# Mutating a nanobody against an IDEAL domain-containing protein

The target is an IDEAL domain-containing protein from Bacillaceae: MNISGVIRGYMSKNMGVEEFIVHVATLMEKQLKEWDENYEVYVMKLTDYEFIVKNNDTYYGVDISADEIAELQNKNPFALDKKLWIELEHQGLNILRGYGDYLDKVF

The starting nanobody, numbered sequentially along its chain, is: EVQLVESGGGLVQAGGSLRLSCAASGFTLDDYSGYWYRQAPGKEREWVAAIGMLGRTYYADSVKGRFTISRDNSKNTVYLQMNSLKPEDTAVYYCNVASRPLIGPPIDYWGQGTQVTVSS

Co-folded model of the target and the binder:
Amino acid sequence: MNISGVIRGYMSKNMGVEEFIVHVATLMEKQLKEWDENYEVYVMKLTDYEFIVKNNDTYYGVDISADEIAELQNKNPFALDKKLWIELEHQGLNILRGYGDYLDKVF
Amino acid sequence: EVQLVESGGGLVQAGGSLRLSCAASGFTLDDYSGYWYRQAPGKEREWVAAIGMLGRTYYADSVKGRFTISRDNSKNTVYLQMNSLKPEDTAVYYCNVASRPLIGPPIDYWGQGTQVTVSS
């Protein structure tokens, strides 16, 4: 997946916290589906946000507070993406390279 | 046919305990968060507890330490263990499950409710 860093910079500056994590989740799902169309992403708001990646019977999850999302959103345009990808990889999700420049901008 | 059916409500004295069950049929709970709400007569429905898809639990301040939400996906059921009940816990308790996939519409299912009455 390819992504514009300029457009992401605009969105990170102009979106609220919930809108931003939903935007990031949408792009992450597009990248996941380029690897395997069975990937699905869920974003549930409880007390924290619950970010879930599902592939068939395998689930990965990251809980993240609104305050931490805001902190990462203000740090740089891809800091939230990086946090989420690192947590998923730690849980055993395989990250594939060579599918455009999105992950190059994240990492 | 999709249904949520609550059970386990009833009349109990203050300080007592009840266990509510919410059984799903027509779909599997694996991709849903579970919730309990309650509504006392003349009041708005209020959130009580939630359990995420991975089993993390959350509680309203008024019930924290007294109520425990749990799920058993093999039995397709969400539970609410209510301990140290107070007269102010008297309400109709509603089970709700929700799924918010990024692709497709959000899905919410509601049960019909079960009455809990706590006498002093």

All structures and mutation effects described here come from computational prediction, and none has been measured.

Step 1. The mutation S33I, in the binder's CDR1, is predicted to weaken binding. The original serine only grazes target M44 and E50, and with isoleucine the nanobody can no longer be placed reliably on the target. A light contact can look like room to grow, but this result suggests that the space is too tight for a larger, branched side chain. The starting design remains the reference, the best design so far and the one on which the next mutation is made.

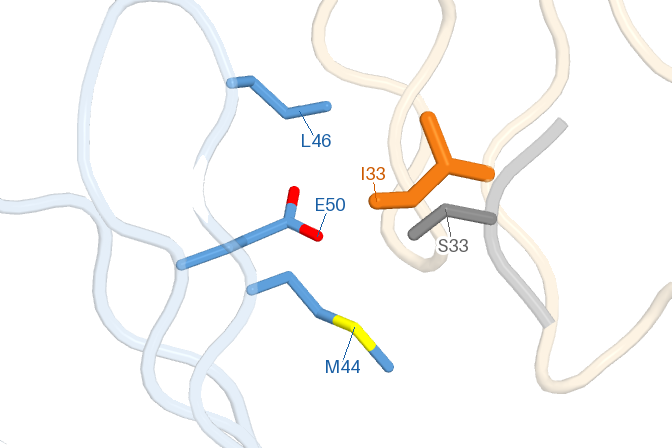
S33I beside target M44, L46 and E50, with the old side chain in gray, the new one in orange and the target's residues in blue. Throughout, dashed lines are the polar contacts of just the one model drawn; the discussion ignores those that don't recur across predictions.

Step 2. With S33T+R56P+R100S, predicted affinity is lower. In the reference, binder R56 in CDR2 forms a salt bridge with target D63, and binder R100 in CDR3 lies against target M44. Proline cannot form that salt bridge, serine has little of arginine's reach, and threonine puts a branch at position 33. The variant's binding geometry is uncertain, and any of the three mutations could be responsible. None is kept.

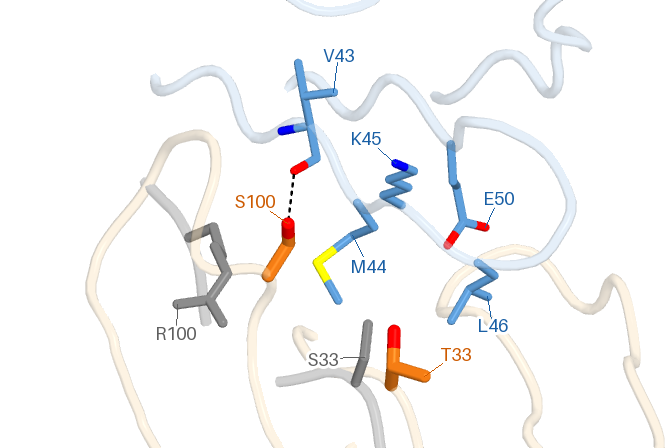
R100S and S33T, shown with target V43, M44, K45, L46 and E50.

Step 3. D30S comes out behind the reference in the prediction. Binder D30, in CDR1, makes only marginal contact with target Y59, yet the serine variant has no dependable docking position. The contacts do not explain this loss. The aspartate may help to shape the loop or contribute through its charge, and it stays in place.

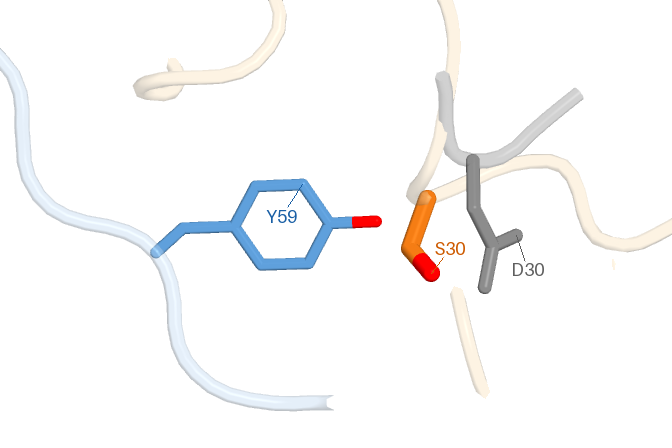
D30S next to target Y59.

Step 4. Under R56Y+R100G+L102F, the modelled interaction gets much weaker. In the reference, binder L102 sits where a target helix meets a strand, touching A25, E29 and V41 and making a backbone-to-backbone hydrogen bond with V41. Phenylalanine may be too bulky for that corner. The variant also gives up the charge that pairs with target D63 and the side chain that covers target M44. With no trustworthy structure, these possible causes cannot be separated, and the reference is unchanged.

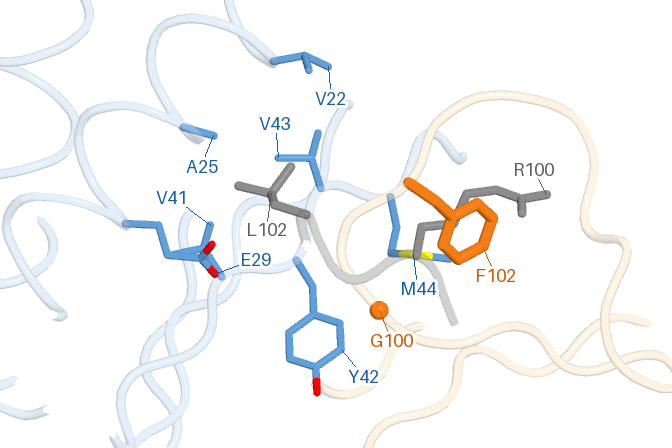
L102F and R100G, with the variant laid onto the earlier design's pose, near target V22, A25, E29, V41, Y42, V43 and M44.

Step 5. D30P+L54P+P101L is predicted to weaken binding sharply. Binder L54, in CDR2, normally rests on target I52, Y59 and G61, while binder P101, in CDR3, lies against the ring of target Y42. Proline restricts the backbone and has no amide hydrogen to donate, so adding it to two loops and removing it from the third could reshape all of them. The prediction finds no convincing arrangement for the complex, and the set is discarded.

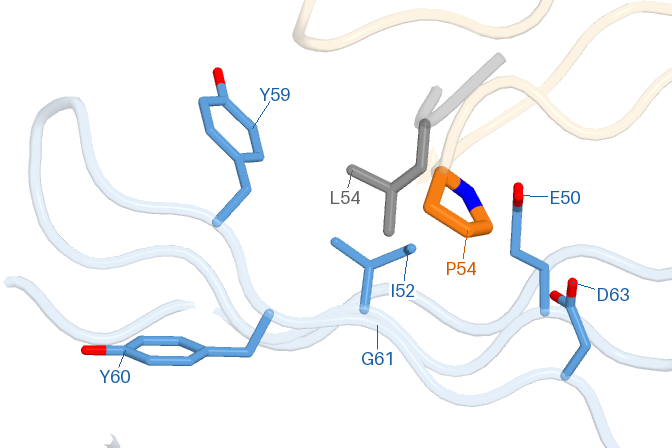
L54P, with the variant laid onto the earlier design's pose, among target E50, I52, Y59, Y60, G61 and D63.

Step 6. For S33R, predicted affinity is lower than that of the reference. Target E50 is close enough to binder position 33 that an arginine might seem a natural partner, but no reliable complex emerges in which to see such a pair. Together with the isoleucine and threonine variants, this points to a size limit at the position, which a complementary charge apparently does not overcome. Serine is retained.

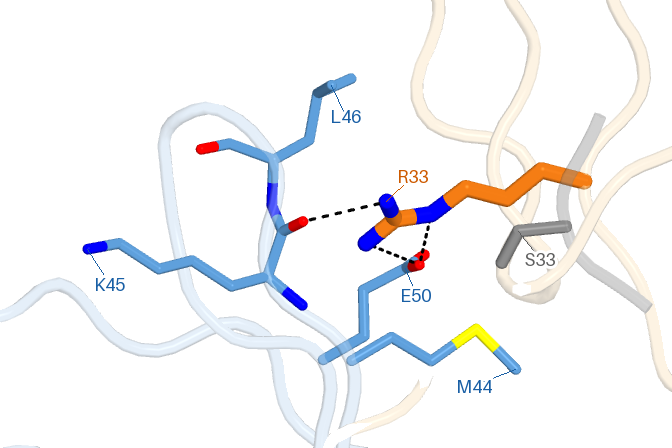
S33R with target M44, K45, L46 and E50.

Step 7. G52N+M53L+L54N falls far behind in the prediction. These are consecutive CDR2 residues. In the reference, binder G52 just brushes target L46 and E50, while binder M53 contacts target Y42, I52 and Y59 and hydrogen bonds to E50 through its backbone. Asparagine at 52 adds a side chain where there was none, and at 54 it offers a polar amide to a largely nonpolar patch. Either could be costly, but the variant's placement is too uncertain to tell, and all three mutations are dropped.

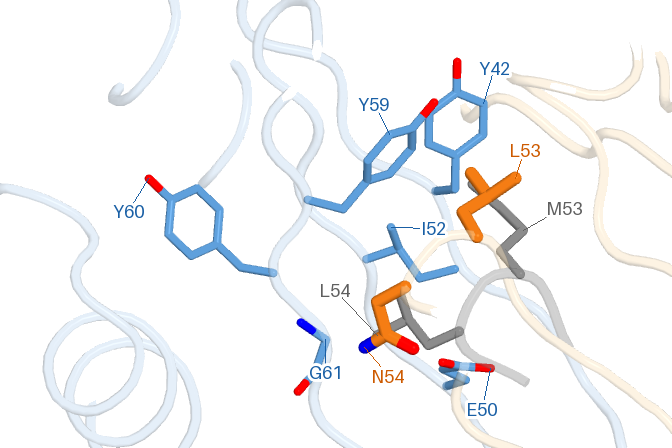
M53L and L54N, shown with target Y42, E50, I52, Y59, Y60 and G61.

Step 8. With R56N alone, the modelled interaction gets weaker. Binder R56 both lies against target D63 and pairs with its negative charge. Asparagine is shorter and neutral, and the variant has no well-defined binding position. The likely reading is that the salt bridge helps to hold this design in place, so arginine stays.

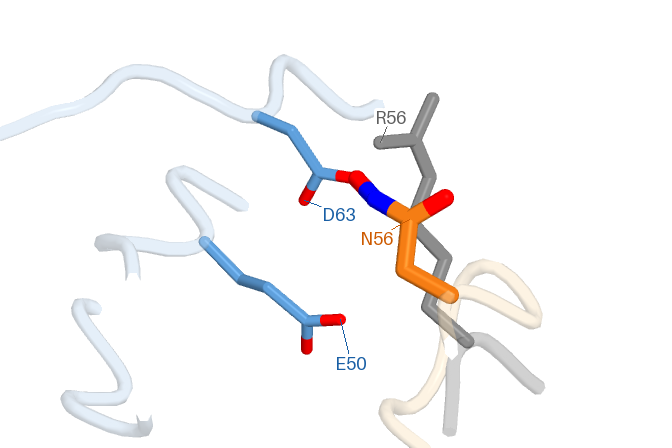
R56N near target E50 and D63.

Step 9. R56N+Y58F+I103L comes out about level with the reference in the prediction. This time binder N56 is seen making a hydrogen bond to target D63. Binder F58 covers target L46 and T47 as the tyrosine did, and binder L103 keeps the isoleucine's contact with target E29. Binder R100 also gains a backbone-to-backbone hydrogen bond with target V43. Since R56N alone is unfavorable, one or both of its companions appear to compensate. A tie does not displace the reference.

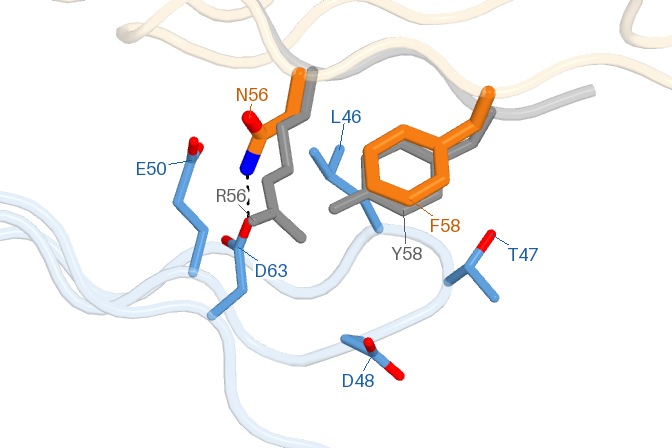
Y58F and R56N with target L46, T47, D48, E50 and D63.

Step 10. With M53I+I103L+I107T, predicted affinity is much higher. Binder I53 keeps the backbone hydrogen bond to target E50 and the packing on I52 and Y59, although it loses the methionine's contact with Y42. Binder L103 still meets target E29, and position 107 has no consistent target contact before or after.

The new contacts lie elsewhere in CDR3: binder R100 hydrogen bonds to target V43, backbone to backbone, and binder L102 now touches V43 as well. That hydrogen bond also appears in step 9, which shares I103L, so the leucine may help the loop settle along the target strand. No variant tests it alone, however, and the gain belongs to the set. All three mutations enter the new reference.

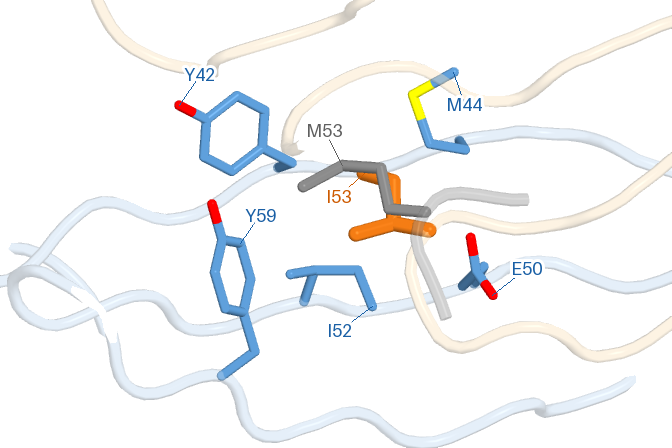
M53I among target Y42, M44, E50, I52 and Y59.

Step 11. D30G+L54Y+Y58F makes the modelled interaction far weaker, and the nanobody's position becomes uncertain. In the reference, binder L54 fits against target I52 and Y59, where a tyrosine ring may be too large. Glycine removes the aspartate whose replacement is already unfavorable in step 3. Y58F keeps its contacts with target L46 and T47 in step 9, which makes it the least likely culprit, though it is not cleared. The reference stands.

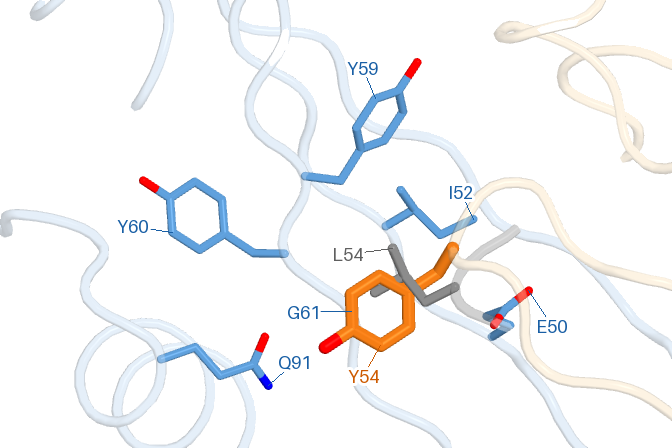
L54Y with target E50, I52, Y59, Y60, G61 and Q91.

Step 12. R100D is predicted to weaken binding greatly. Binder R100 pairs its backbone with target V43 and lays its side chain on target M44. Aspartate could in principle make the same backbone bond, but it lacks the long aliphatic stretch that suits a methionine neighbor, and it brings negative charge to a face that already has several acidic residues. Either effect might explain why no credible complex is found. Arginine is kept.

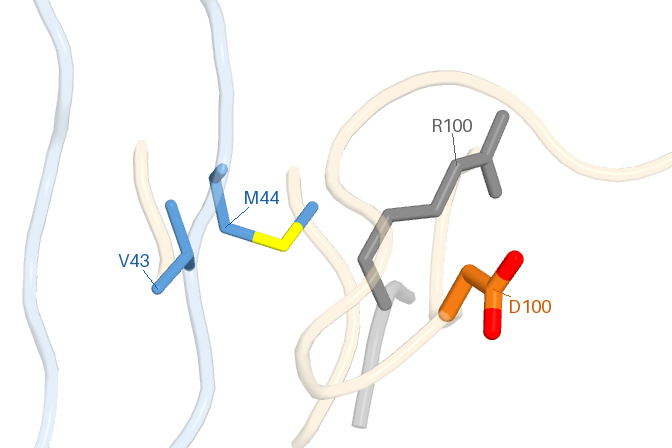
R100D beside target V43 and M44.

Step 13. L102V comes out ahead in the prediction. Binder V102 preserves the leucine's contacts with target A25, E29, V41 and V43, along with the backbone hydrogen bond to V41, and it also touches T26. Elsewhere, binder Y35 gains a hydrogen bond to the backbone of target K45. Valine is compact and favors an extended backbone, so it plausibly lets CDR3 sit more snugly between helix and strand. This variant becomes the reference.

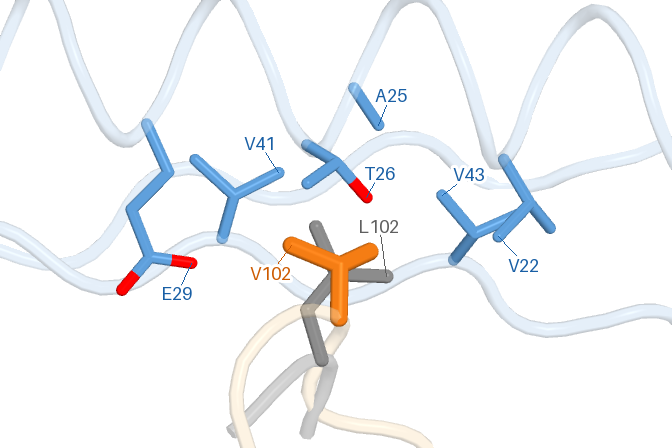
L102V among target V22, A25, T26, E29, V41 and V43.

Step 14. S33A+Y35W+G104R is predicted to strengthen binding. Binder A33 stays small and, like the serine, only skims target M44 and L46. Binder W35 trades the tyrosine's hydrogen bond to the target K45 backbone for nonpolar packing on L46. Binder position 104, which has no lasting contact as glycine, now forms a salt bridge with target E40 and a hydrogen bond to target Y42. These added polar contacts are an appealing explanation, but the three mutations are not tested separately. They are carried forward together.

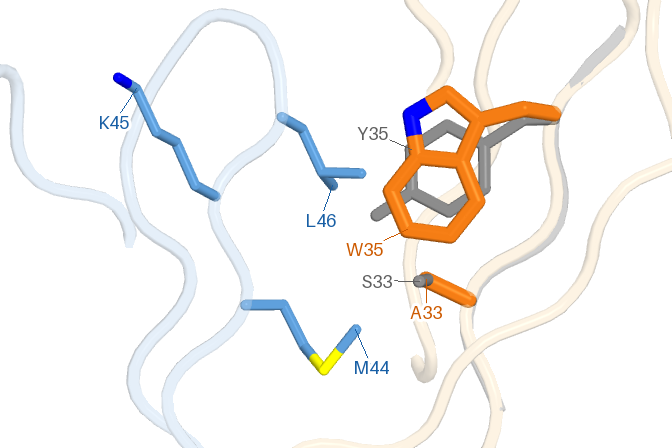
Y35W and S33A with target M44, K45 and L46.

Step 15. After P101L, predicted affinity is much lower. Binder P101 rests on target Y42 and sits between residues 100 and 102, whose backbones bond to the target strand. Proline probably holds this stretch in the shape that the pairing needs, while also presenting a ring to the tyrosine. The leucine variant cannot be docked with confidence. This mutation alone is enough for a large predicted loss, so it may also contribute in step 5. Proline remains.

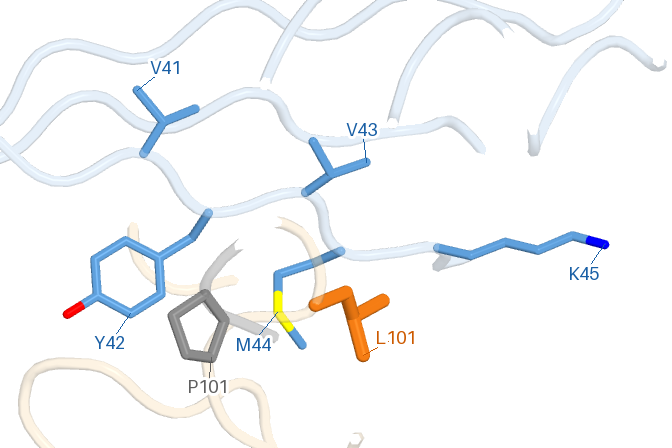
P101L, with the variant laid onto the earlier design's pose, along target V41, Y42, V43, M44 and K45.

Step 16. I53R+R100M+L103F comes out far behind in the prediction. Binder R53 keeps the backbone bond to target E50 and the contacts with I52 and Y59, but loses those that I53 makes with Y42 and M44 in the current reference. Binder M100 reproduces the arginine's contacts, and binder F103 adds target T26 to E29 and K30. Nearby, binder L54 shifts from target Y59 toward E50 and G61, gaining a backbone hydrogen bond to E50, while binder V102 loses touch with target V43. A charged group on a nonpolar patch, a bulky ring displacing CDR3 or the lost charge at 100 could each outweigh the added contacts. The set is not adopted.

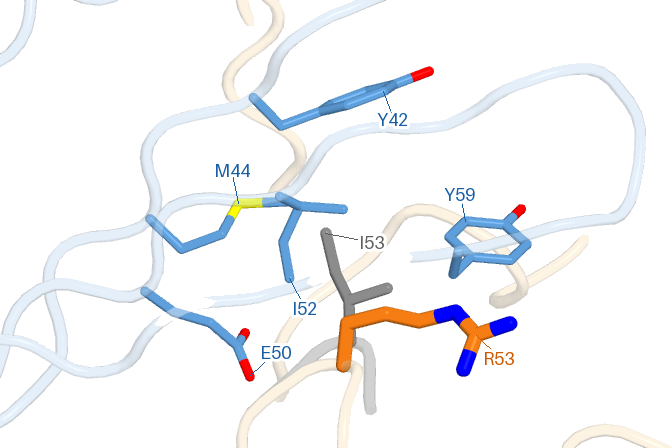
I53R with target Y42, M44, E50, I52 and Y59.

The best design overall is the one from step 14. It carries S33A+Y35W+M53I+L102V+I103L+G104R+I107T, its interface is confidently modelled, and its predicted affinity is far higher than that of the starting nanobody.

Its sequence is: EVQLVESGGGLVQAGGSLRLSCAASGFTLDDYAGWWYRQAPGKEREWVAAIGILGRTYYADSVKGRFTISRDNSKNTVYLQMNSLKPEDTAVYYCNVASRPVLRPPTDYWGQGTQVTVSS

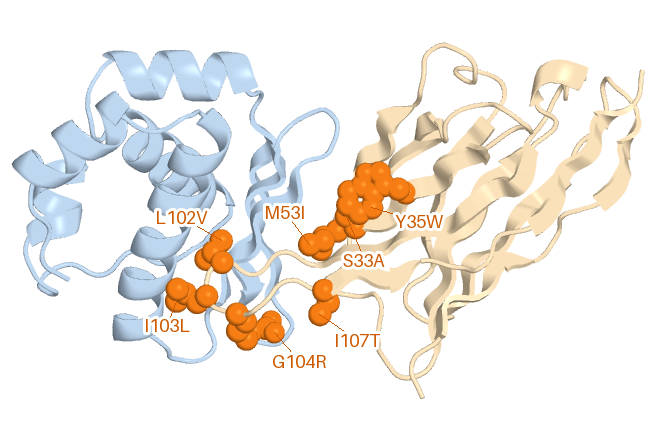
The whole final complex, with the target in pale blue, the binder in pale orange and the side chains that differ from the start as orange spheres.

Against this target, the predictions favor a CDR3 that runs along the strand from V41 to V43 and bonds to it through the backbone. That means a long side chain at binder position 100, preferably arginine, over target M44, proline at 101 against target Y42, and a compact valine at 102 beside the helix. Leucine at 103, next to target E29 and K30, belongs to the best combination.

The preferred design covers target I52 and Y59 with medium-sized aliphatic residues at binder positions 53 and 54, and the target's L46 loop with aromatic residues at 35 and 58. Complementary charges surround these patches: binder D31 pairs with target K54, binder R56 with target D48 and D63, and binder R104 with target E40. Binder position 33 does best with a small residue, and D30 is worth keeping despite its slight contact.

The predictions argue against bulk at binder position 33, an acid at 100, leucine in place of P101, and removing the charge at 56 without compensation. Large rings at 54, 102 or 103, proline or asparagine at 54, and arginine at 53 also call for caution, although the evidence against them comes only from combined mutations.